User: What surface does this 79-residue minibinder cover on its target, a DUF2202 domain-containing protein from a Christensenellaceae bacterium?

Target: MKLKVQSAGDAFFVAINMEKRAIRMYERMLDIIKDEDILEVVKNILAEERQHLCTFSAWLDDSDGISENRQLLKLQAENIIFPGGLVELVRKGGAESQAELIKYAAEQEIFAMEHYEEFAKLCEGEAKDAFLAIALEEKEHLDTLLNMKGN

Starting binder: NSFFDLIKEDMEELEEQLEDYVNAYKYLKRKGYPEEEIEEYMEENLEQIAKNYSYLFPGLSKDEVKEVIQEMIAELMNQ

A model of the two together, with the target as the first chain:
Amino acid sequence: MKLKVQSAGDAFFVAINMEKRAIRMYERMLDIIKDEDILEVVKNILAEERQHLCTFSAWLDDSDGISENRQLLKLQAENIIFPGGLVELVRKGGAESQAELIKYAAEQEIFAMEHYEEFAKLCEGEAKDAFLAIALEEKEHLDTLLNMKGN
Amino acid sequence: NSFFDLIKEDMEELEEQLEDYVNAYKYLKRKGYPEEEIEEYMEENLEQIAKNYSYLFPGLSKDEVKEVIQEMIAELMNQ
């Protein structure tokens, strides 16, 4: 059995839950990272993720076609973005390197970008534009994180 | 201790995800999906959850983590 996102409403619901988990991940980074330049970048990305959540939430409120399988969709979103991976890196005792934490965040940005590009295919007009614009912002987050990884 | 607080938050996240797991199971049963398909889907999700959250249970093997999580699921099913 393959769970499928089949409508724009499904896509916005999954995206909302993905953004909530990304927000939780970046909030954890604020608690872990000590380098002030990296913290400033994380704060900026976190602010944009919160804006994404608001945008997707507004689109879901305008969408009446929410699927009966929301229980499966929420579980799916939880398997896409996993905030706890940062804590696992710290627990291993080998995660003192900020580069590893940044790499983990970059991987989550790739997952978000790819999913939002796929979700855009389920949408038309301004809803599609919203997914594509946010996917581009996730790519910008990825590029920013990758530029910092060597520090 | 910020690390201890992060662990507590992640235990709460695990419980939330297990509630979603139980709700997904109940949905599949209610909709009448074939039992074999339900079992396969739920086992795939259980494996992923156990993999993701194994760090919350230091000293346990993957199979032991699955057993603990299955006990947590059983408790949720009885509520």

Reply: It lays two helices across a largely helical surface. This includes an arginine cluster (R21, R24, R28), a hydrophobic patch (I32, V87, V90), and a stretch from E68 to N79 mixing polar residues with leucines. All structures and binding outcomes here are computed by a prediction model, not measured.

User: Is Y27N with N52Q in the binder a neutral change for binding?

Reply: No, it is predicted to be detrimental. Binder Y27 rests against target E68, N69, Q71 and L72, whereas asparagine keeps only E68 and a hydrogen bond to Q71. Binder Q52 gains a hydrogen bond to target N79 and touches F82. Losing the ring may outweigh that gain, but this variant cannot separate the replacements.

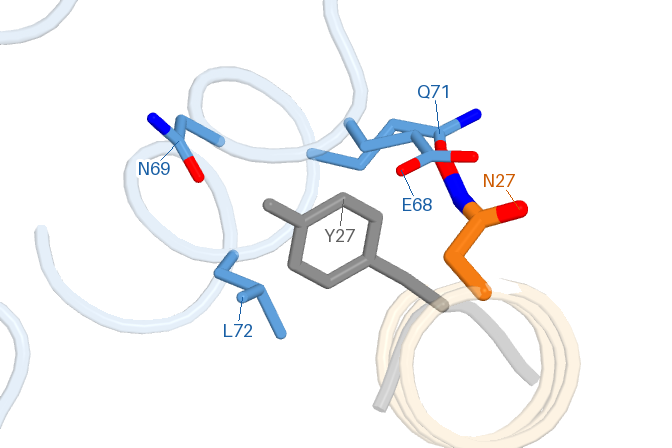
Y27N beside target E68, N69, Q71 and L72, with the old side chain gray, the new one orange and target residues blue. These views use one predicted model apiece and draw its polar contacts as dashes; a bond that most other predictions lack is treated as absent in the text.

User: True or false: E9G with E13K would cost some binding.

Reply: True, binding is predicted to drop. Binder E13 forms salt bridges with target R21, R24 and R28, and lysine loses them, plausibly through repulsion. Binder E16 also loses its bridge to R24. E9 only grazes R28, though glycine there could destabilize the first helix.

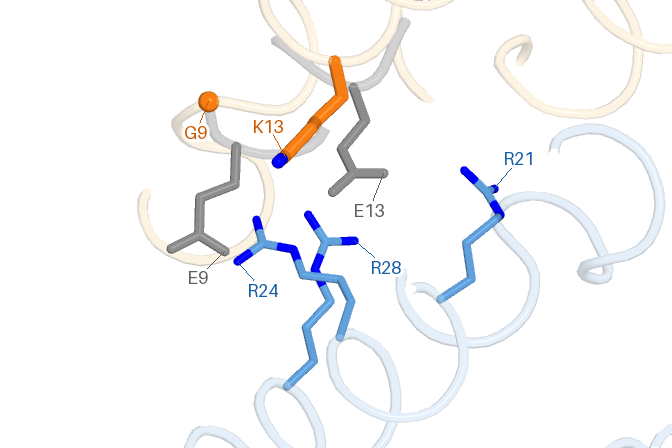
E13K and E9G with target R21, R24 and R28.

User: Are D10R and Y27F likely to make the binder stickier?

Reply: No, it is predicted to be far less sticky. Binder D10 normally pairs with target R28 and touches V87, so arginine would bring like charges together. That remains an inference, since the model cannot place this variant reliably and neither new side chain's contacts can be read.

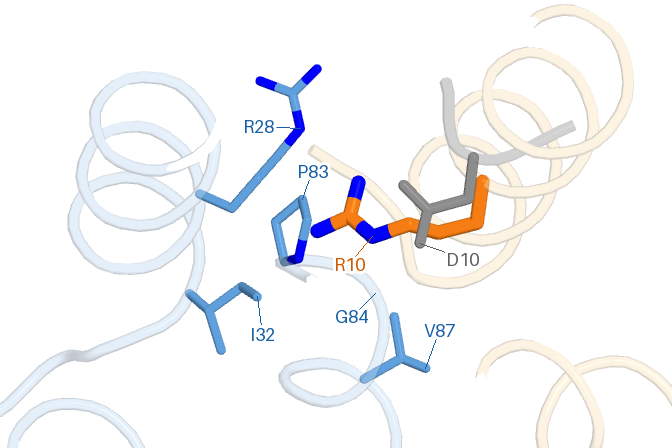
D10R with target R28, I32, P83, G84 and V87.

User: Tighter or looser binding after E16D and Y55K?

Reply: Looser, in the prediction. The shorter aspartate loses binder E16's salt bridge to target R24. Binder Y55 lies against target V87 and E88, while lysine keeps only E88. Reduced reach or lost hydrophobic contact could each contribute.

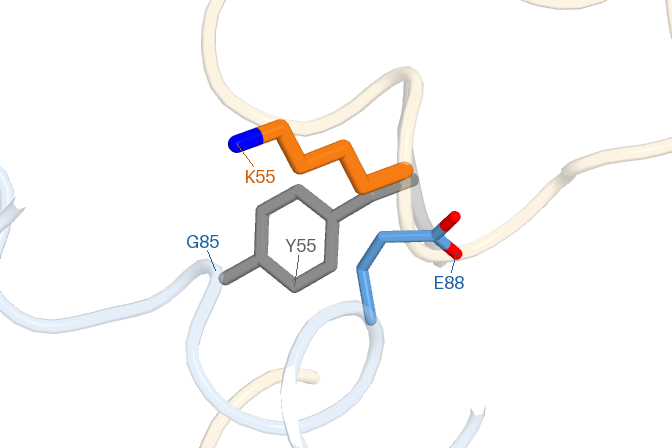
Y55K near target G85 and E88, with the old binder laid onto the new pose.

User: Is L6P deleterious to binding?

Reply: Yes, it is predicted to be. Binder L6 nestles against target I32 and V87, but proline merely brushes V87, and binder F3 loses V87 too. Proline probably both underfills the patch and distorts the helix.

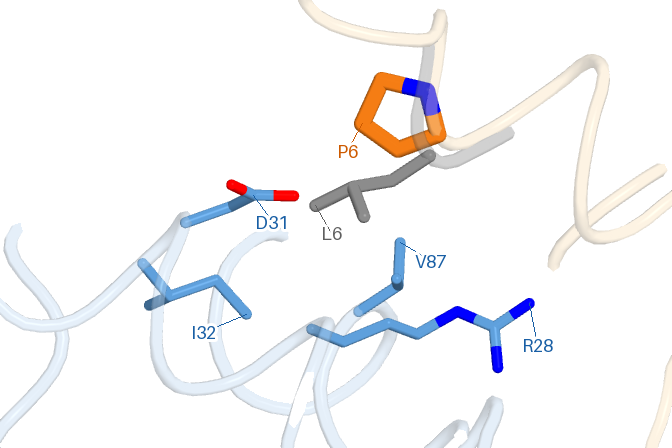
L6P with target R28, D31, I32 and V87.

User: Suppose someone swapped in Y27F alone. Would that be an upgrade?

Reply: No, the predicted result is more of a wash. Phenylalanine keeps tyrosine's contacts with target E68, N69, Q71 and L72, so the hydroxyl seems dispensable. This points to D10R as the cause of the earlier large drop. The starting design remains the current lead.

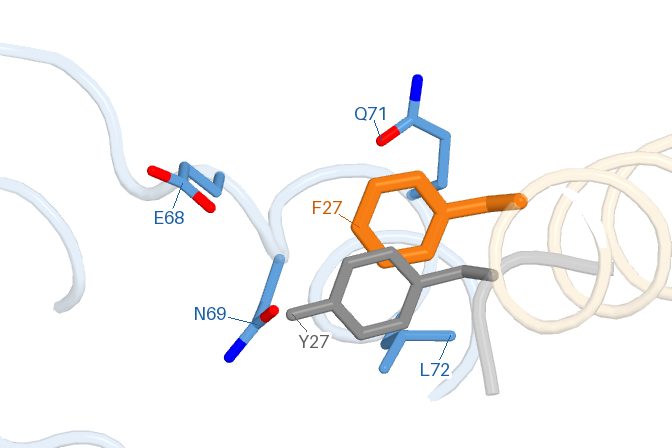
Y27F with target E68, N69, Q71 and L72.

User: Is E9M with K31L neutral for binding?

Reply: No, the model finds it detrimental. Methionine makes fuller contact with target R28 than binder E9 does, but leucine gives up binder K31's salt bridge to target E68. That loss may dominate, despite new contacts elsewhere.

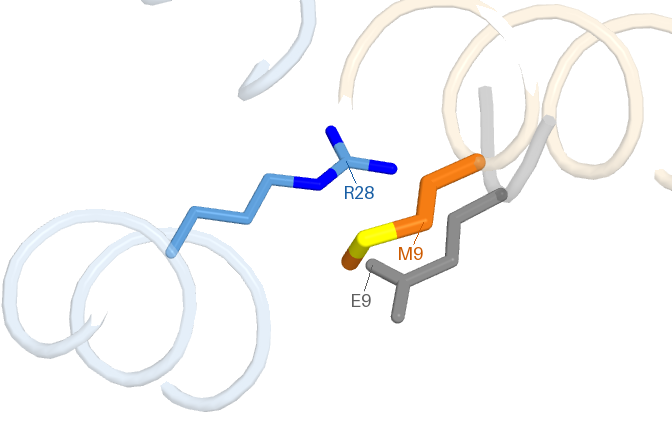
E9M beside target R28.

User: True or false: F3E with E13D would cost some binding.

Reply: False, it gains predicted binding and becomes the current lead. Binder E3 gives up phenylalanine's contact with target V90, but stays against V87 and R91 and adds a salt bridge to R91. Binder D13 keeps the bridges to R24 and R28 while losing R21. The new charge pair is a plausible benefit, though neither replacement is isolated.

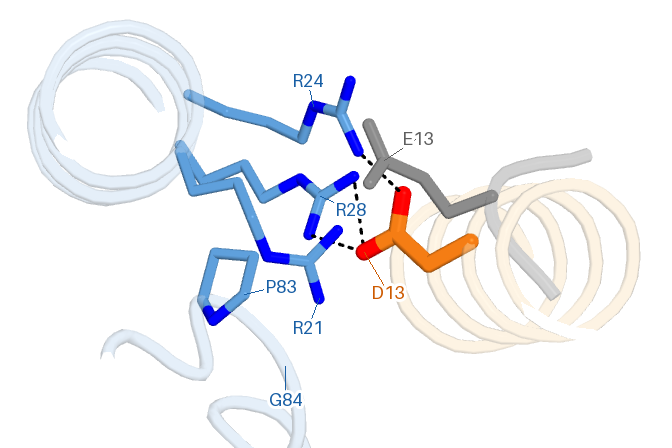
E13D with target R21, R24, R28, P83 and G84.

User: Is D20S likely to make that lead stickier?

Reply: No, the prediction is less sticky. Binder D20 bridges to target K74 while sitting near the like charge of E78. Serine hydrogen-bonds to both and touches L75. The salt bridge is apparently worth more, even with that repulsion.

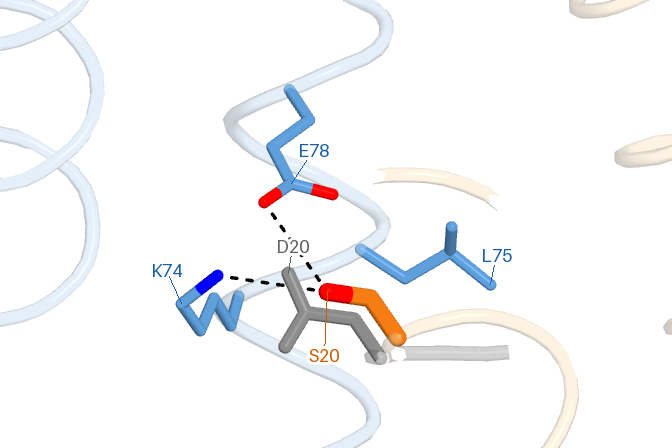
D20S with target K74, L75 and E78.

User: Tighter or looser after E9K and E37L?

Reply: Neither, really, in the model, so the lead stands. In this background binder E9 bridges to target R28. Lysine still lies along R28 but pairs with target D31, perhaps an even exchange. Binder position 37 only skims target M1 with either side chain.

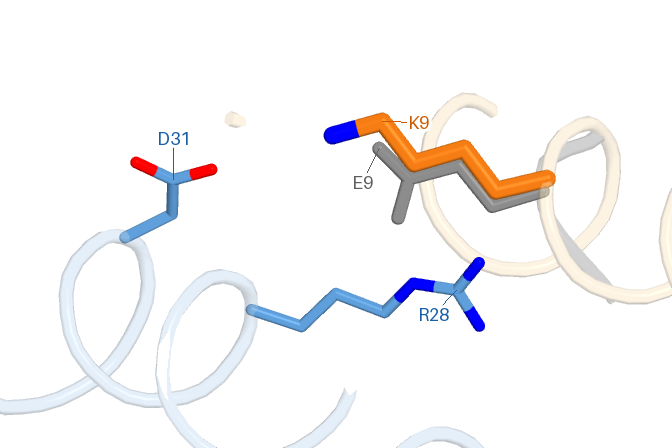
E9K with target R28 and D31.

User: Is L6E with E16Y deleterious?

Reply: Yes, predicted binding suffers. Binder L6 touches target I32, V87 and V90, whereas glutamate retains only V87 and brings charge to a greasy patch. Tyrosine loses binder E16's bridges to target R24 and K74. Either could explain the decline.

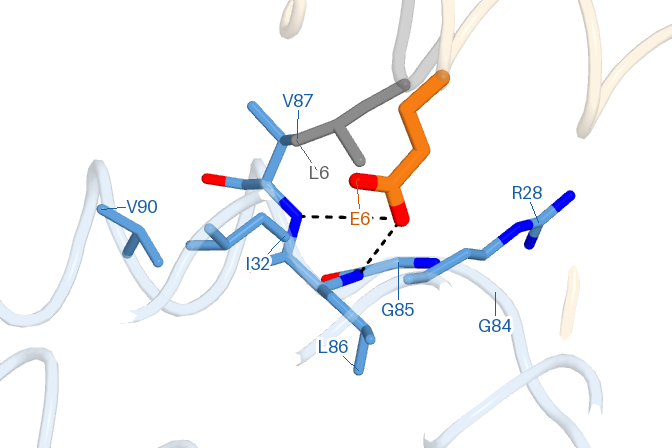
L6E with target R28, I32, G84, G85, L86, V87 and V90.

User: Would swapping in L6N and Y41F be an upgrade?

Reply: No, a predicted downgrade. Binder N6 leaves the hydrophobic patch for target R28. Binder F41 keeps tyrosine's contacts with target M1, L3 and L72 and adds L75 and Q76. Losing the leucine seems the likelier cause, consistent with the other replacements there.

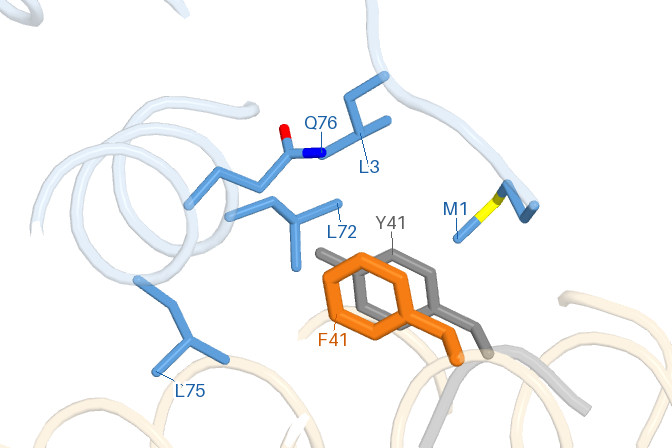
Y41F with target M1, L3, L72, L75 and Q76.

User: Is N45S with Y53V a neutral change?

Reply: No, it is predicted to be strongly detrimental. Binder N45 touches target L75 and hydrogen-bonds to N79, while serine hardly reaches either. Valine loses binder Y53's contact with target F82. Shrinking both probably loosens the second helix's hold, and some contacts from the first helix vanish too.

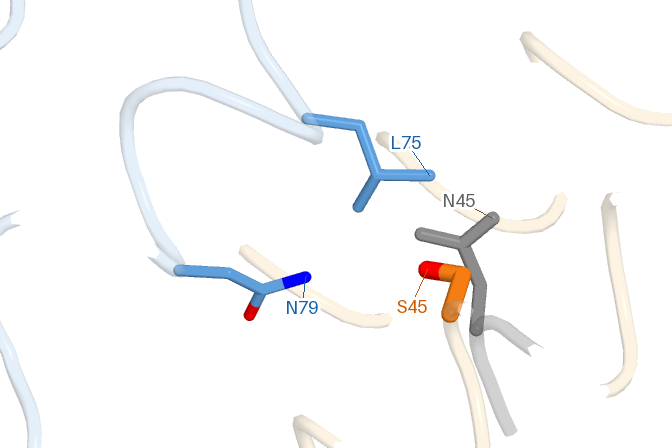
N45S with target L75 and N79.

User: True or false: D10H with Y41M would cost some binding.

Reply: True, the model expects a loss. Binder D10 bridges to target R28 and hydrogen-bonds to the G85 backbone. Histidine bonds to the P83 and G84 backbone instead, without a salt bridge. Binder M41 holds target M1, adding a backbone hydrogen bond, but loses tyrosine's contacts with L3 and L72. The cost may be shared.

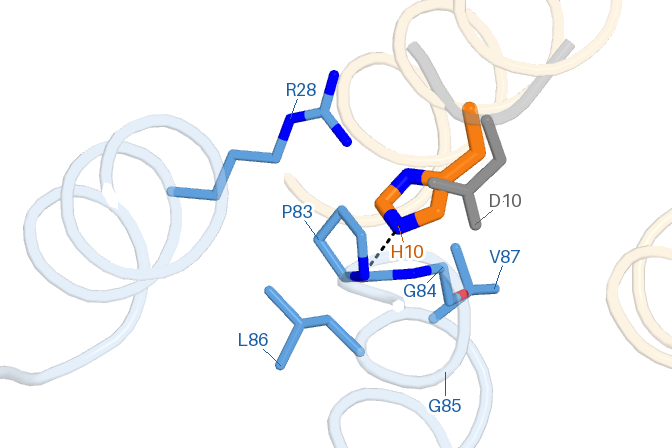
D10H with target R28, P83, G84, G85, L86 and V87.

User: Are D10Q and D20Y likely to make it stickier?

Reply: No, far less sticky by prediction. Binder Q10 touches only target V87, losing aspartate's links to R28 and G85. Binder Y20 still lies against target K74 and E78 but cannot form a salt bridge. Binder D13 also loses R28, so the large drop plausibly reflects eroded charge pairing along the helix.

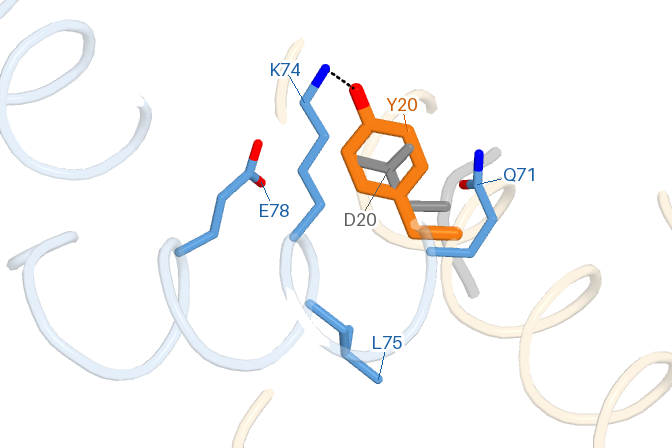
D20Y with target Q71, K74, L75 and E78.

User: Tighter or looser after D13E and N23E?

Reply: The prediction is looser. Binder E13 bridges to target R24 and R28 just as aspartate does, and binder E23 loses only asparagine's faint touch on target Q71. The contacts do not clearly explain this result.

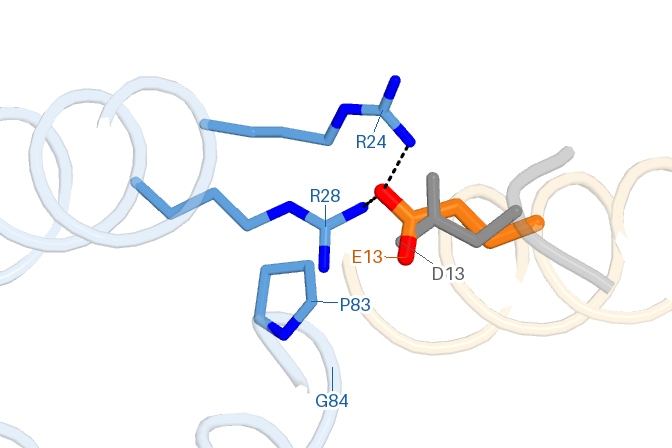
D13E with target R24, R28, P83 and G84.

User: Is N52Q alone deleterious?

Reply: No, it is predicted to be advantageous, and this variant becomes the current lead. Both side chains touch target F82. Elsewhere, binder E37 gains contact with target M1 while binder L6 loses V90, so the reason is unclear. The result does suggest that Y27N drove the earlier paired loss, although the background differs.

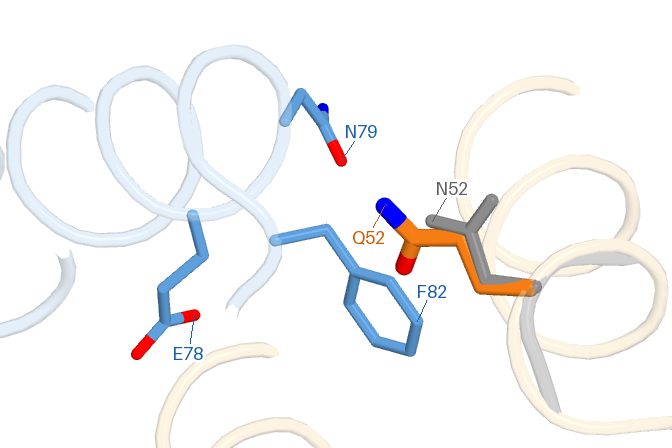
N52Q with target E78, N79 and F82.

User: Suppose someone swapped in S2L and E9Q. Would that be an upgrade?

Reply: Yes, a predicted upgrade, and both are carried forward. Binder S2 has no lasting target contact, whereas leucine reaches target I32 and V90. Binder Q9 stays along target R28, trading glutamate's salt bridge for a hydrogen bond. Fuller coverage of the hydrophobic patch may be responsible, but the replacements come together.

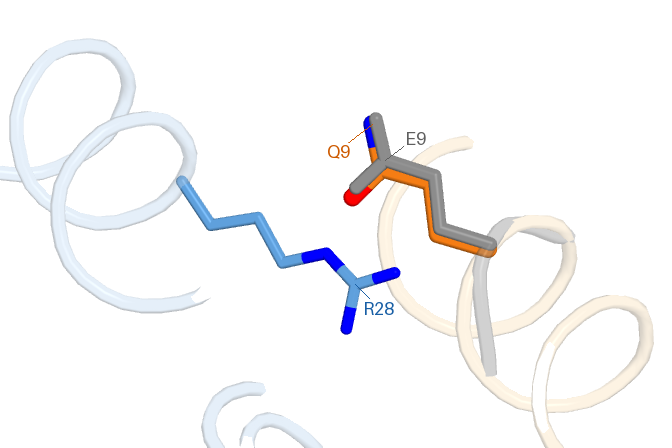
E9Q beside target R28.

User: Which design comes out best overall?

Reply: That latest variant, carrying S2L, F3E, E9Q, E13D and N52Q. Its predicted binding is far better than the starting design's, and its interface is modelled with confidence.

Final binder: NLEFDLIKQDMEDLEEQLEDYVNAYKYLKRKGYPEEEIEEYMEENLEQIAKQYSYLFPGLSKDEVKEVIQEMIAELMNQ

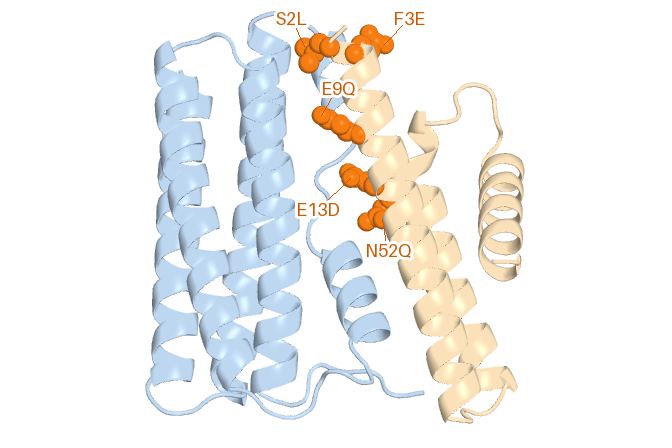
The whole final complex, with the target pale blue, the binder pale orange and side chains that differ from the start as orange spheres.

User: What does this target want from a binder?

Reply: The predictions favor an acidic face on the first helix: binder D10 and D13 against the arginines, E16 reaching target R24 and K74, and D20 pairing with K74. The best design also pairs binder E3 with target R91, and binder K31 with target E68. Binder position 9 seems more flexible about charge.

They also favor leucine at binder position 6, joined by L2 in the best design, over target I32, V87 and V90. An aromatic ring, tyrosine or phenylalanine, suits position 27. On the second helix, glutamine is preferred to asparagine at 52, while Y41, N45, Y53 and Y55 appear worth keeping, though their evidence comes from paired replacements.

The predictions argue against positive charge at binder positions 10 and 13, removing the acids at 10, 16 or 20, proline or polar residues at 6, and shrinking positions 45 and 53 together.